A phenylalanine, projecting from a strand among acidic neighbours, was the landmark of this site on a bacterial thiol-disulfide isomerase/thioredoxin. A helical minibinder of 90 residues lay across it. All structures and binding effects described here were computed rather than measured, and may be mistaken.

Target sequence: MKIEYFKNDKCNVCKAMLPKIQTIAKNFDIDIEVIDIIENPSYPAQKLVFTVPTVIILDEEFEIKRFARNFSISEVINTIERYLEISKK

Starting binder: NSSKKKEMKKIIKKLIKKSKKIIETAKSGKAAKAAFNLESLQEQALDVLESDNEEAAQIFAKKLKSMLKKLKFPKDIKALIKELIKLLEQ

Here is the predicted structure of the unmutated complex.
Amino acid sequence: MKIEYFKNDKCNVCKAMLPKIQTIAKNFDIDIEVIDIIENPSYPAQKLVFTVPTVIILDEEFEIKRFARNFSISEVINTIERYLEISKK
Amino acid sequence: NSSKKKEMKKIIKKLIKKSKKIIETAKSGKAAKAAFNLESLQEQALDVLESDNEEAAQIFAKKLKSMLKKLKFPKDIKALIKELIKLLEQ
């Protein structure tokens, strides 16, 4: 599984949230990629990412869930736990 | 146009509801992955429609087509996805 985290350098919420998302990735042994939407706008446009921060959870190339705007760290954790539990079967 | 947009939203909400039911009852990881992917893409579809961005709508239609090729869905869900693609490409 992989987490894609979309940010820009002027987003204070992005700066505050990044270490929390990195801790989630470490705790679940999930790869994380941090993407600056200004430095490389082509990839965020292809992923239809229009706001920051945005968190996308993937299993291979398949998007499992995305979080934008009004979300909590608990929602991210709960989604990962629920998916891992269901996908074990 | 407003009538087409309302019809697409109706289809999207049906797909979200159906995907949630599959997730709740999924007995295999493959079925769960397909249902989670469907739900997330349909939540994206609502944002795409509200943006009124034709390029985003075309990108999204291509994502739905790719999903249909790579994942398996029940016939009723597949039919709804195909109808949504048709409306997005009009």

The binder approached with its second and third helices. Its K33, N37, K70 and L71 gathered around that phenylalanine, target F62. Binder F36 rested on target I64, Y83 and I86, while binder I59 and F60 met target L48. This design served as the first lead.

## Variant 1: A32→W

Carrying A32→W, the binder was predicted to bind less well than the current lead. The alanine, in the second helix, had touched target I86; tryptophan also reached Y83 and S87. Next door, binder K33 switched its salt bridge from target E60 to D59. The ring may have cost more to accommodate than its wider contact returned.

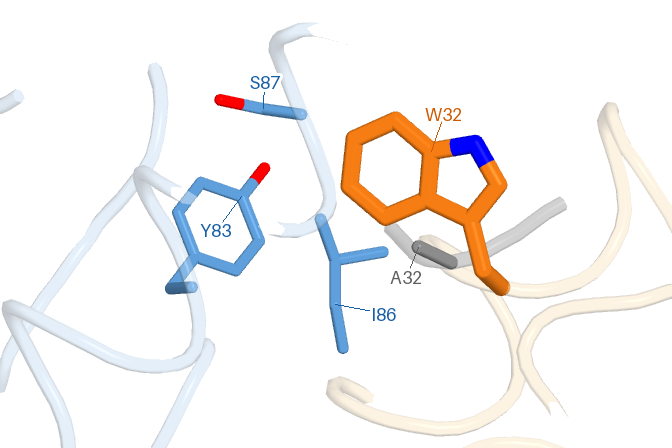
The A32→W substitution, with the old side chain in gray, the new one in orange, and target Y83, I86 and S87 in blue. These views use one predicted model apiece and draw its polar contacts as dashes; the description keeps to bonds found in a majority of the models.

## Variant 2: L71→K

The L71→K variant, set against the current lead, was modelled as a weaker binder. The leucine had leaned on target F62 from a loop, and with lysine the complex could not be placed reliably. A charged tip was probably a poor replacement for a nonpolar surface against the ring.

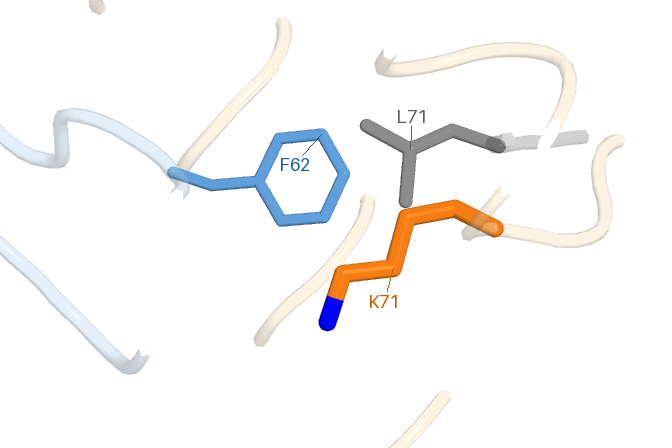
The L71→K substitution beside target F62.

## Variant 3: K70→M

Compared with the current lead, K70→M was expected to bind more weakly. The lysine, in the third helix, had lain against target F62 while forming a salt bridge with E61. Methionine touched both but could not pair with the charge, a loss that new contacts elsewhere apparently did not repay.

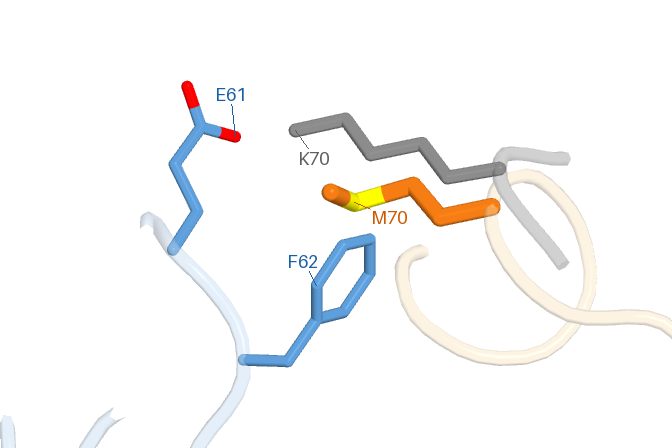
The K70→M substitution with target E61 and F62.

## Variant 4: K63→N

The K63→N substitution left the computed stability of the complex about the same. It removed a positive charge on the third helix from the vicinity of target R66 and added a hydrogen bond to the backbone of target Q46. Binder N37, however, lost touch with target F62. The effects may have cancelled, and the substitution was not kept.

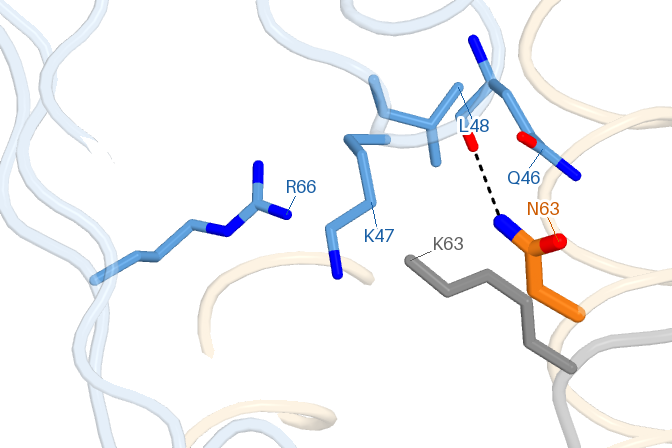
The K63→N substitution with target Q46, K47, L48 and R66.

## Variant 5: Q44→H/V48→M

Introducing Q44→H/V48→M into the second helix raised the predicted affinity. The glutamine had hydrogen-bonded to target E63 and R66; histidine kept the bond and packing with R66 and added contact with target L48. The valine had only grazed target L48, whereas the longer methionine reached target F50. Binder G29 also gained a backbone hydrogen bond with target K89. Better coverage of nonpolar surface was a plausible cause, though neither substitution could be credited alone. The double variant became the current lead.

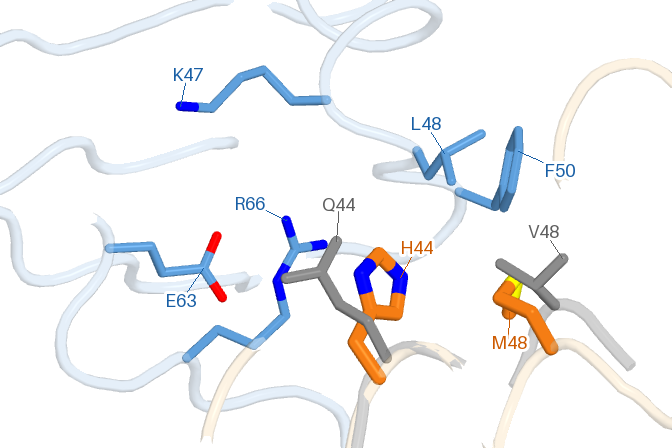
The Q44→H/V48→M substitutions with target K47, L48, F50, E63 and R66.

## Variant 6: A56→Q

With A56→Q, predicted binding was greatly impaired relative to the current lead. The alanine, in the third helix, had set its methyl group against target L48. Glutamine yielded no dependable arrangement of the complex, suggesting little room for a longer, polar side chain.

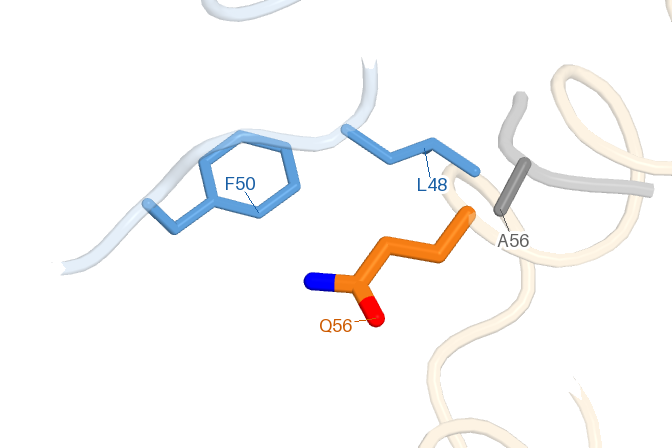
The A56→Q substitution near target L48 and F50.

## Variant 7: K33→I

Set against the current lead, K33→I was modelled as a far weaker binder. The lysine had run from the second helix along target D59 and F62 and formed a salt bridge with E60. Isoleucine left the binding geometry uncertain, perhaps because it had neither the reach nor the charge for this acidic patch.

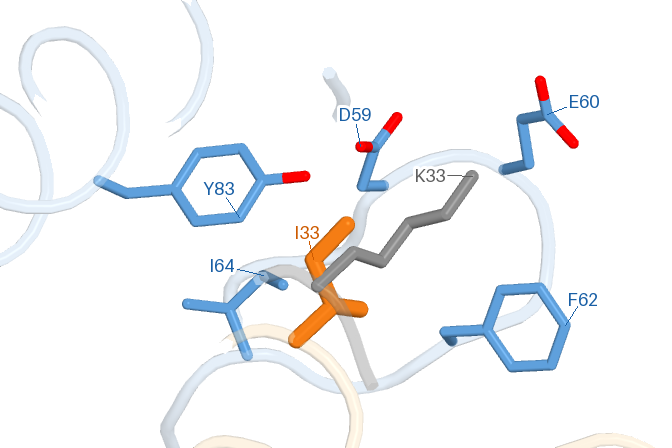
The K33→I substitution with target D59, E60, F62, I64 and Y83.

## Variant 8: A56→E

The A56→E variant was expected to bind much more weakly than the current lead. With glutamate replacing the alanine beside target L48, no convincing bound structure emerged. It probably shared glutamine's problem of size, with the further cost of drawing a charge out of water.

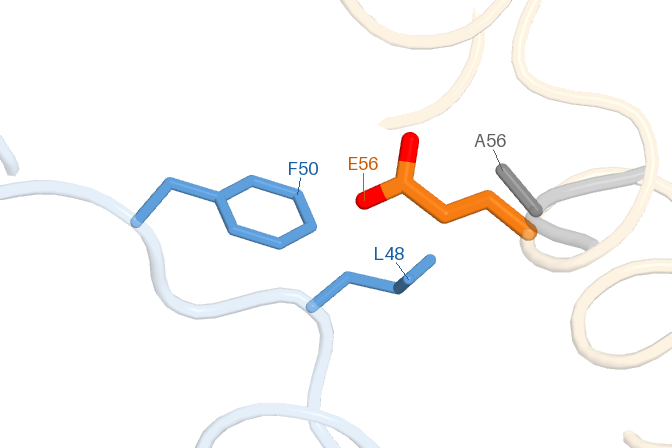
The A56→E variant laid onto the earlier design's pose, with target L48 and F50.

## Variant 9: G29→S

The computed outcome of G29→S was a strongly destabilized complex. The glycine, at the start of the second helix, had formed a backbone-to-backbone hydrogen bond with target K89; serine instead rested against target S87. Even a small side chain may have hindered the close approach of the main chains.

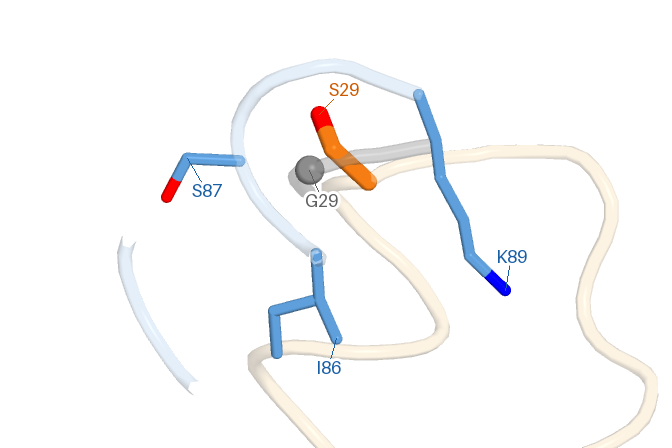
The G29→S substitution with target I86, S87 and K89.

## Variant 10: F36→W

Introducing F36→W raised the binder's predicted affinity. From the second helix, tryptophan preserved the phenylalanine's contacts with target I64, Y83 and I86, extended to R82, and hydrogen-bonded to the backbone of I64. The indole seemed to suit a site offering both nonpolar surface and a partner for its NH group. Binder K33 meanwhile left target E60 and F62, paired with D59 and settled against Y83 and I86. This variant became the current lead.

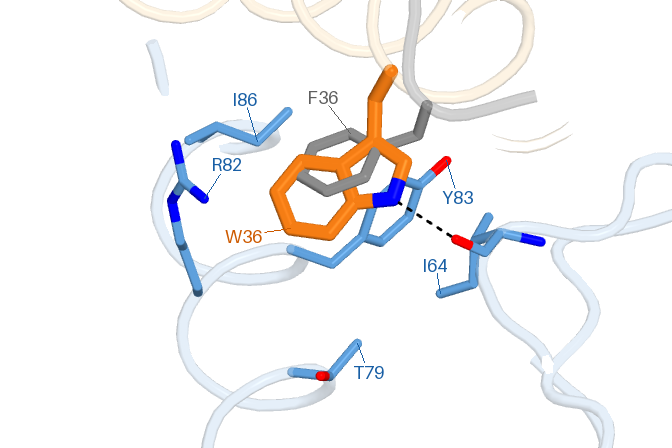
The F36→W substitution among target I64, T79, R82, Y83 and I86.

## Variant 11: A56→Q

Carrying A56→Q, now alongside W36, the binder was severely impaired in modelled binding. The glutamine still touched target L48, as alanine had, but binder I59 and F60 lost that residue and binder H44 no longer rested on target R66. The longer side chain appeared to prop the surfaces apart.

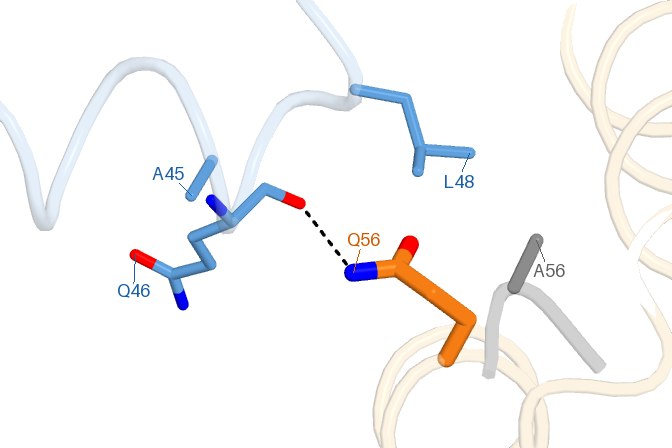
The A56→Q substitution with target A45, Q46 and L48.

## Variant 12: W36→D

The W36→D variant was predicted to be a much poorer binder than the current lead. Without the indole against target I64, R82, Y83 and I86, the binder had no well-defined placement. Aspartate was presumably too short and too polar to cover that surface.

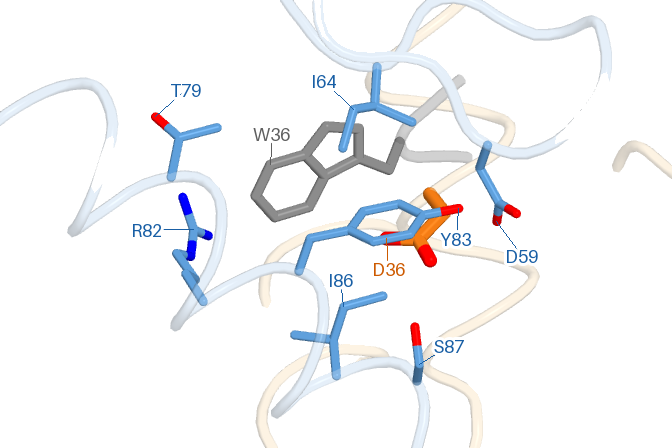
The W36→D variant laid onto the earlier design's pose, with target residues including I64, R82, Y83 and I86.

## Variant 13: K27→D/W36→L

Compared with the current lead, K27→D/W36→L was expected to bind far more weakly. The loop lysine had only brushed target K89, and aspartate found no lasting partner. Of the tryptophan's contacts, leucine retained only target Y83, and binder K33 slipped off target I86 and S87. Loss of the ring was the likelier cause, although the substitutions were not tested separately.

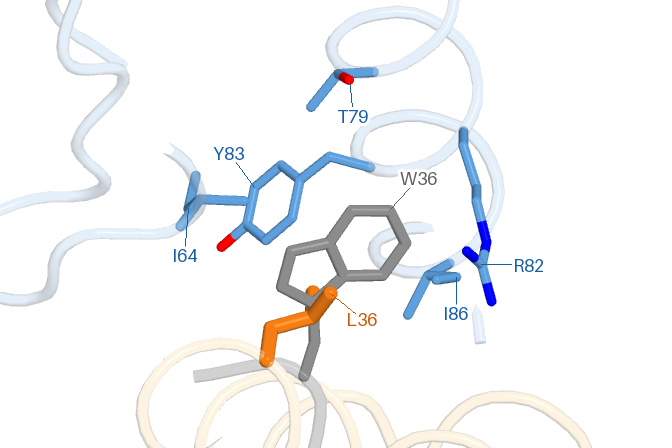
The W36→L substitution with target I64, T79, R82, Y83 and I86.

## Variant 14: W36→E

The W36→E substitution greatly destabilized the modelled complex. It removed the indole and its hydrogen bond to target I64, and no trustworthy structure resulted. Although longer than aspartate, glutamate seemed no more able to replace a broad ring, even with positively charged target R82 nearby.

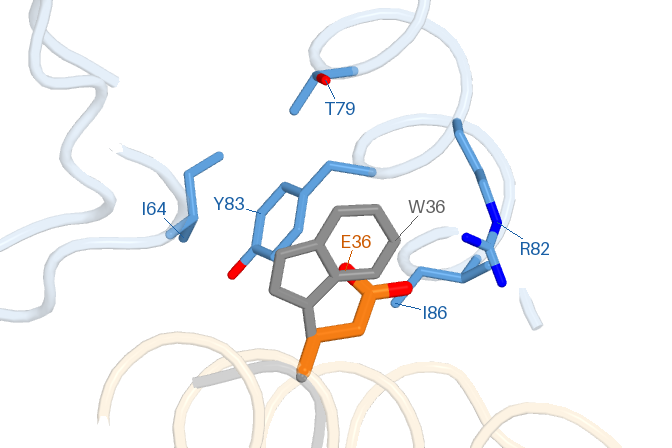
The W36→E variant laid onto the earlier design's pose, with target I64, T79, R82, Y83 and I86.

## Variant 15: M48→R

Introducing M48→R sharply lowered the predicted affinity. In the current lead, the methionine made only light contact with target F50. Arginine lay against target L48 instead, and the binder shifted: its H44 lost target L48, and its G29 bonded to the backbone of target I86 in place of K89. A positive charge may have been unwelcome near target K47 and R66.

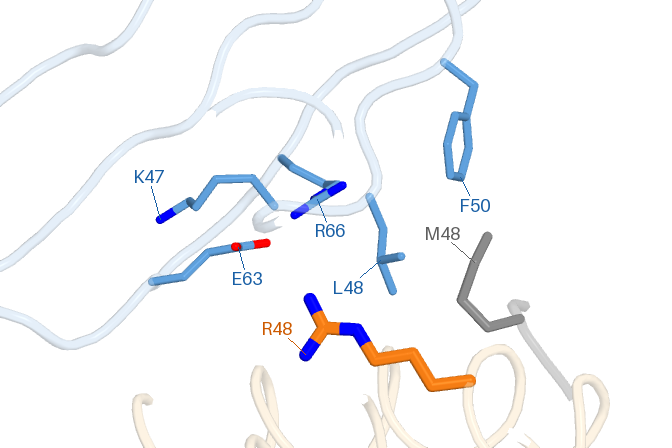
The M48→R substitution with target K47, L48, F50, E63 and R66.

## Variant 16: S40→N/A56→L

Carrying S40→N/A56→L, the binder fell far below the current lead in computed binding. The serine, in the second helix, had hydrogen-bonded to the backbone of target E63 and I64; asparagine kept only the bond to E63. Leucine maintained alanine's contact with target L48, but binder H44 and F60 lost theirs. This resembled the apparent crowding by glutamine, though either substitution could have been responsible for the decline.

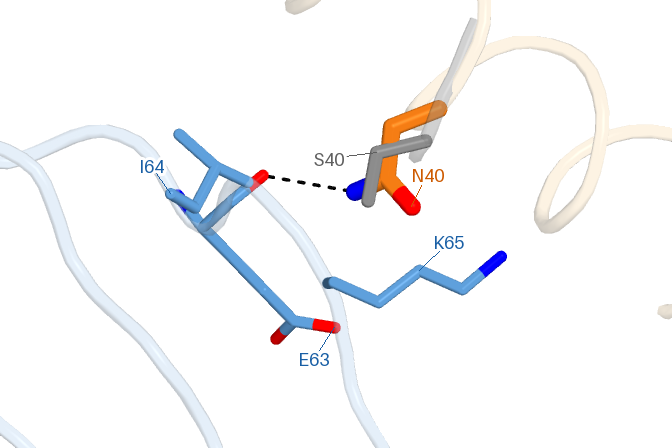
The S40→N substitution with target E63, I64 and K65.

## Variant 17: A26→Q/W36→E

Set against the current lead, A26→Q/W36→E was modelled as a much weaker binder. The loop alanine had scarcely met target K89, whereas the tryptophan had spanned target I64, R82, Y83 and I86. Neither new side chain could be located with confidence. Since W36→E alone had fared similarly, the effect of A26→Q remained unknown.

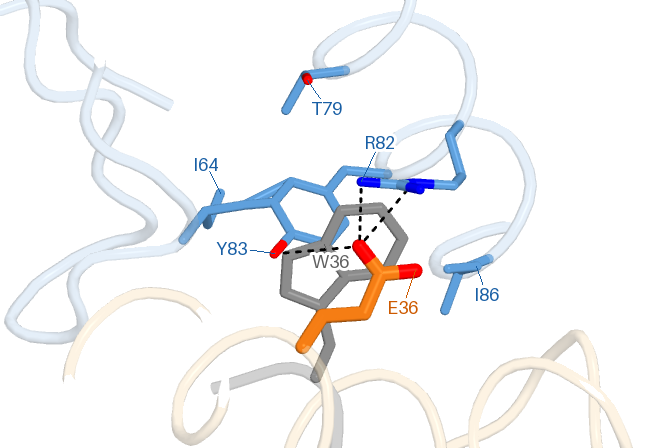
The W36→E substitution with target I64, T79, R82, Y83 and I86.

## Variant 18: N37→L

The N37→L variant was predicted to bind much more tightly than the current lead. The asparagine, next to W36 in the second helix, had touched only target F62. Leucine reached F62, I64 and Y83, and binder S66 also came against F62, although binder S40 no longer packed against I64. A polar amide had probably been ill suited to this hydrophobic recess, which a similarly sized hydrocarbon could fill without giving up hydrogen bonds to water. This variant became the current lead.

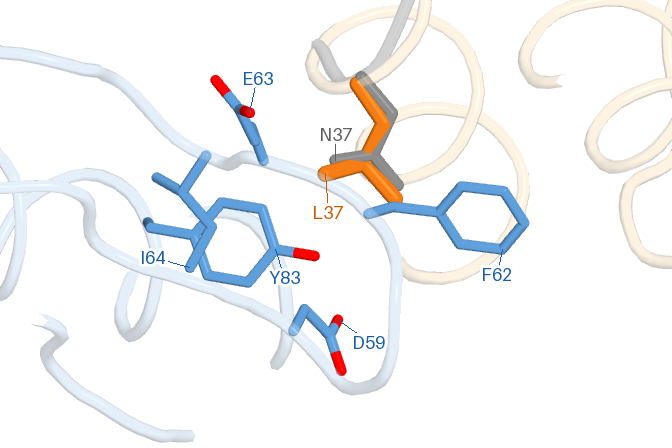
The N37→L substitution with target D59, F62, E63, I64 and Y83.

## Variant 19: A56→Q

With L37 in place, A56→Q destabilized the computed complex. Glutamine again took over alanine's contact with target L48 while binder I59 and F60 lost theirs, and binder M48 parted from target F50. The penalty was smaller than before, perhaps cushioned by the packing around L37, but the substitution was not kept.

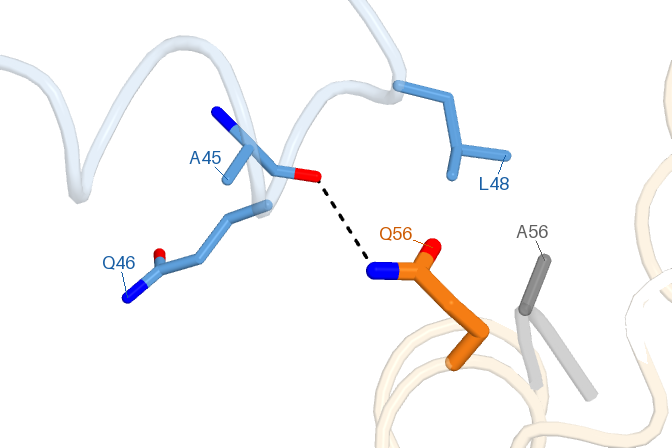
The A56→Q substitution beside target A45, Q46 and L48.

## The resulting design

Variant 18 was the best overall. It combined F36→W/N37→L/Q44→H/V48→M and was predicted to bind far better than the starting design, through a confidently modelled interface.

Final binder: NSSKKKEMKKIIKKLIKKSKKIIETAKSGKAAKAAWLLESLQEHALDMLESDNEEAAQIFAKKLKSMLKKLKFPKDIKALIKELIKLLEQ

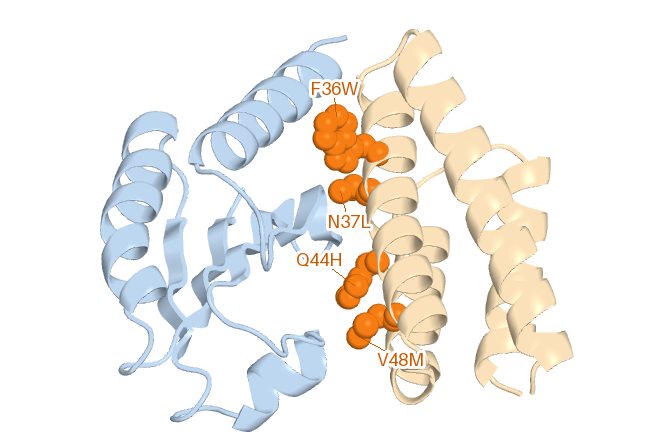
The whole final complex, with the target in pale blue, the binder in pale orange, and side chains that differ from the start as orange spheres.

## What the target favored

The predictions favored a hydrophobic centre on the binder's second helix, facing target F62, I64, Y83 and I86. Binder position 36 did best with tryptophan, a large aromatic residue that could also hydrogen-bond to the target's backbone, and position 37 with a nonpolar leucine. Around target L48 and F50, they favored binder H44 and M48, introduced as a pair, and a small alanine at 56 that apparently let I59 and F60 close in.

At the margins, the models preferred binder lysines at 33 and 70, which combined packing with salt bridges to target D59 and E61. They also favored glycine at 29 for the backbone approach to target K89, and leucine at 71 against target F62. Binder S40 bonded to the target's strand, though its importance was never isolated. The predictions argued against acidic residues at 36, added bulk at 29, 32 or 56, positive charge at 48 or 71, and nonpolar replacements for K33 or K70.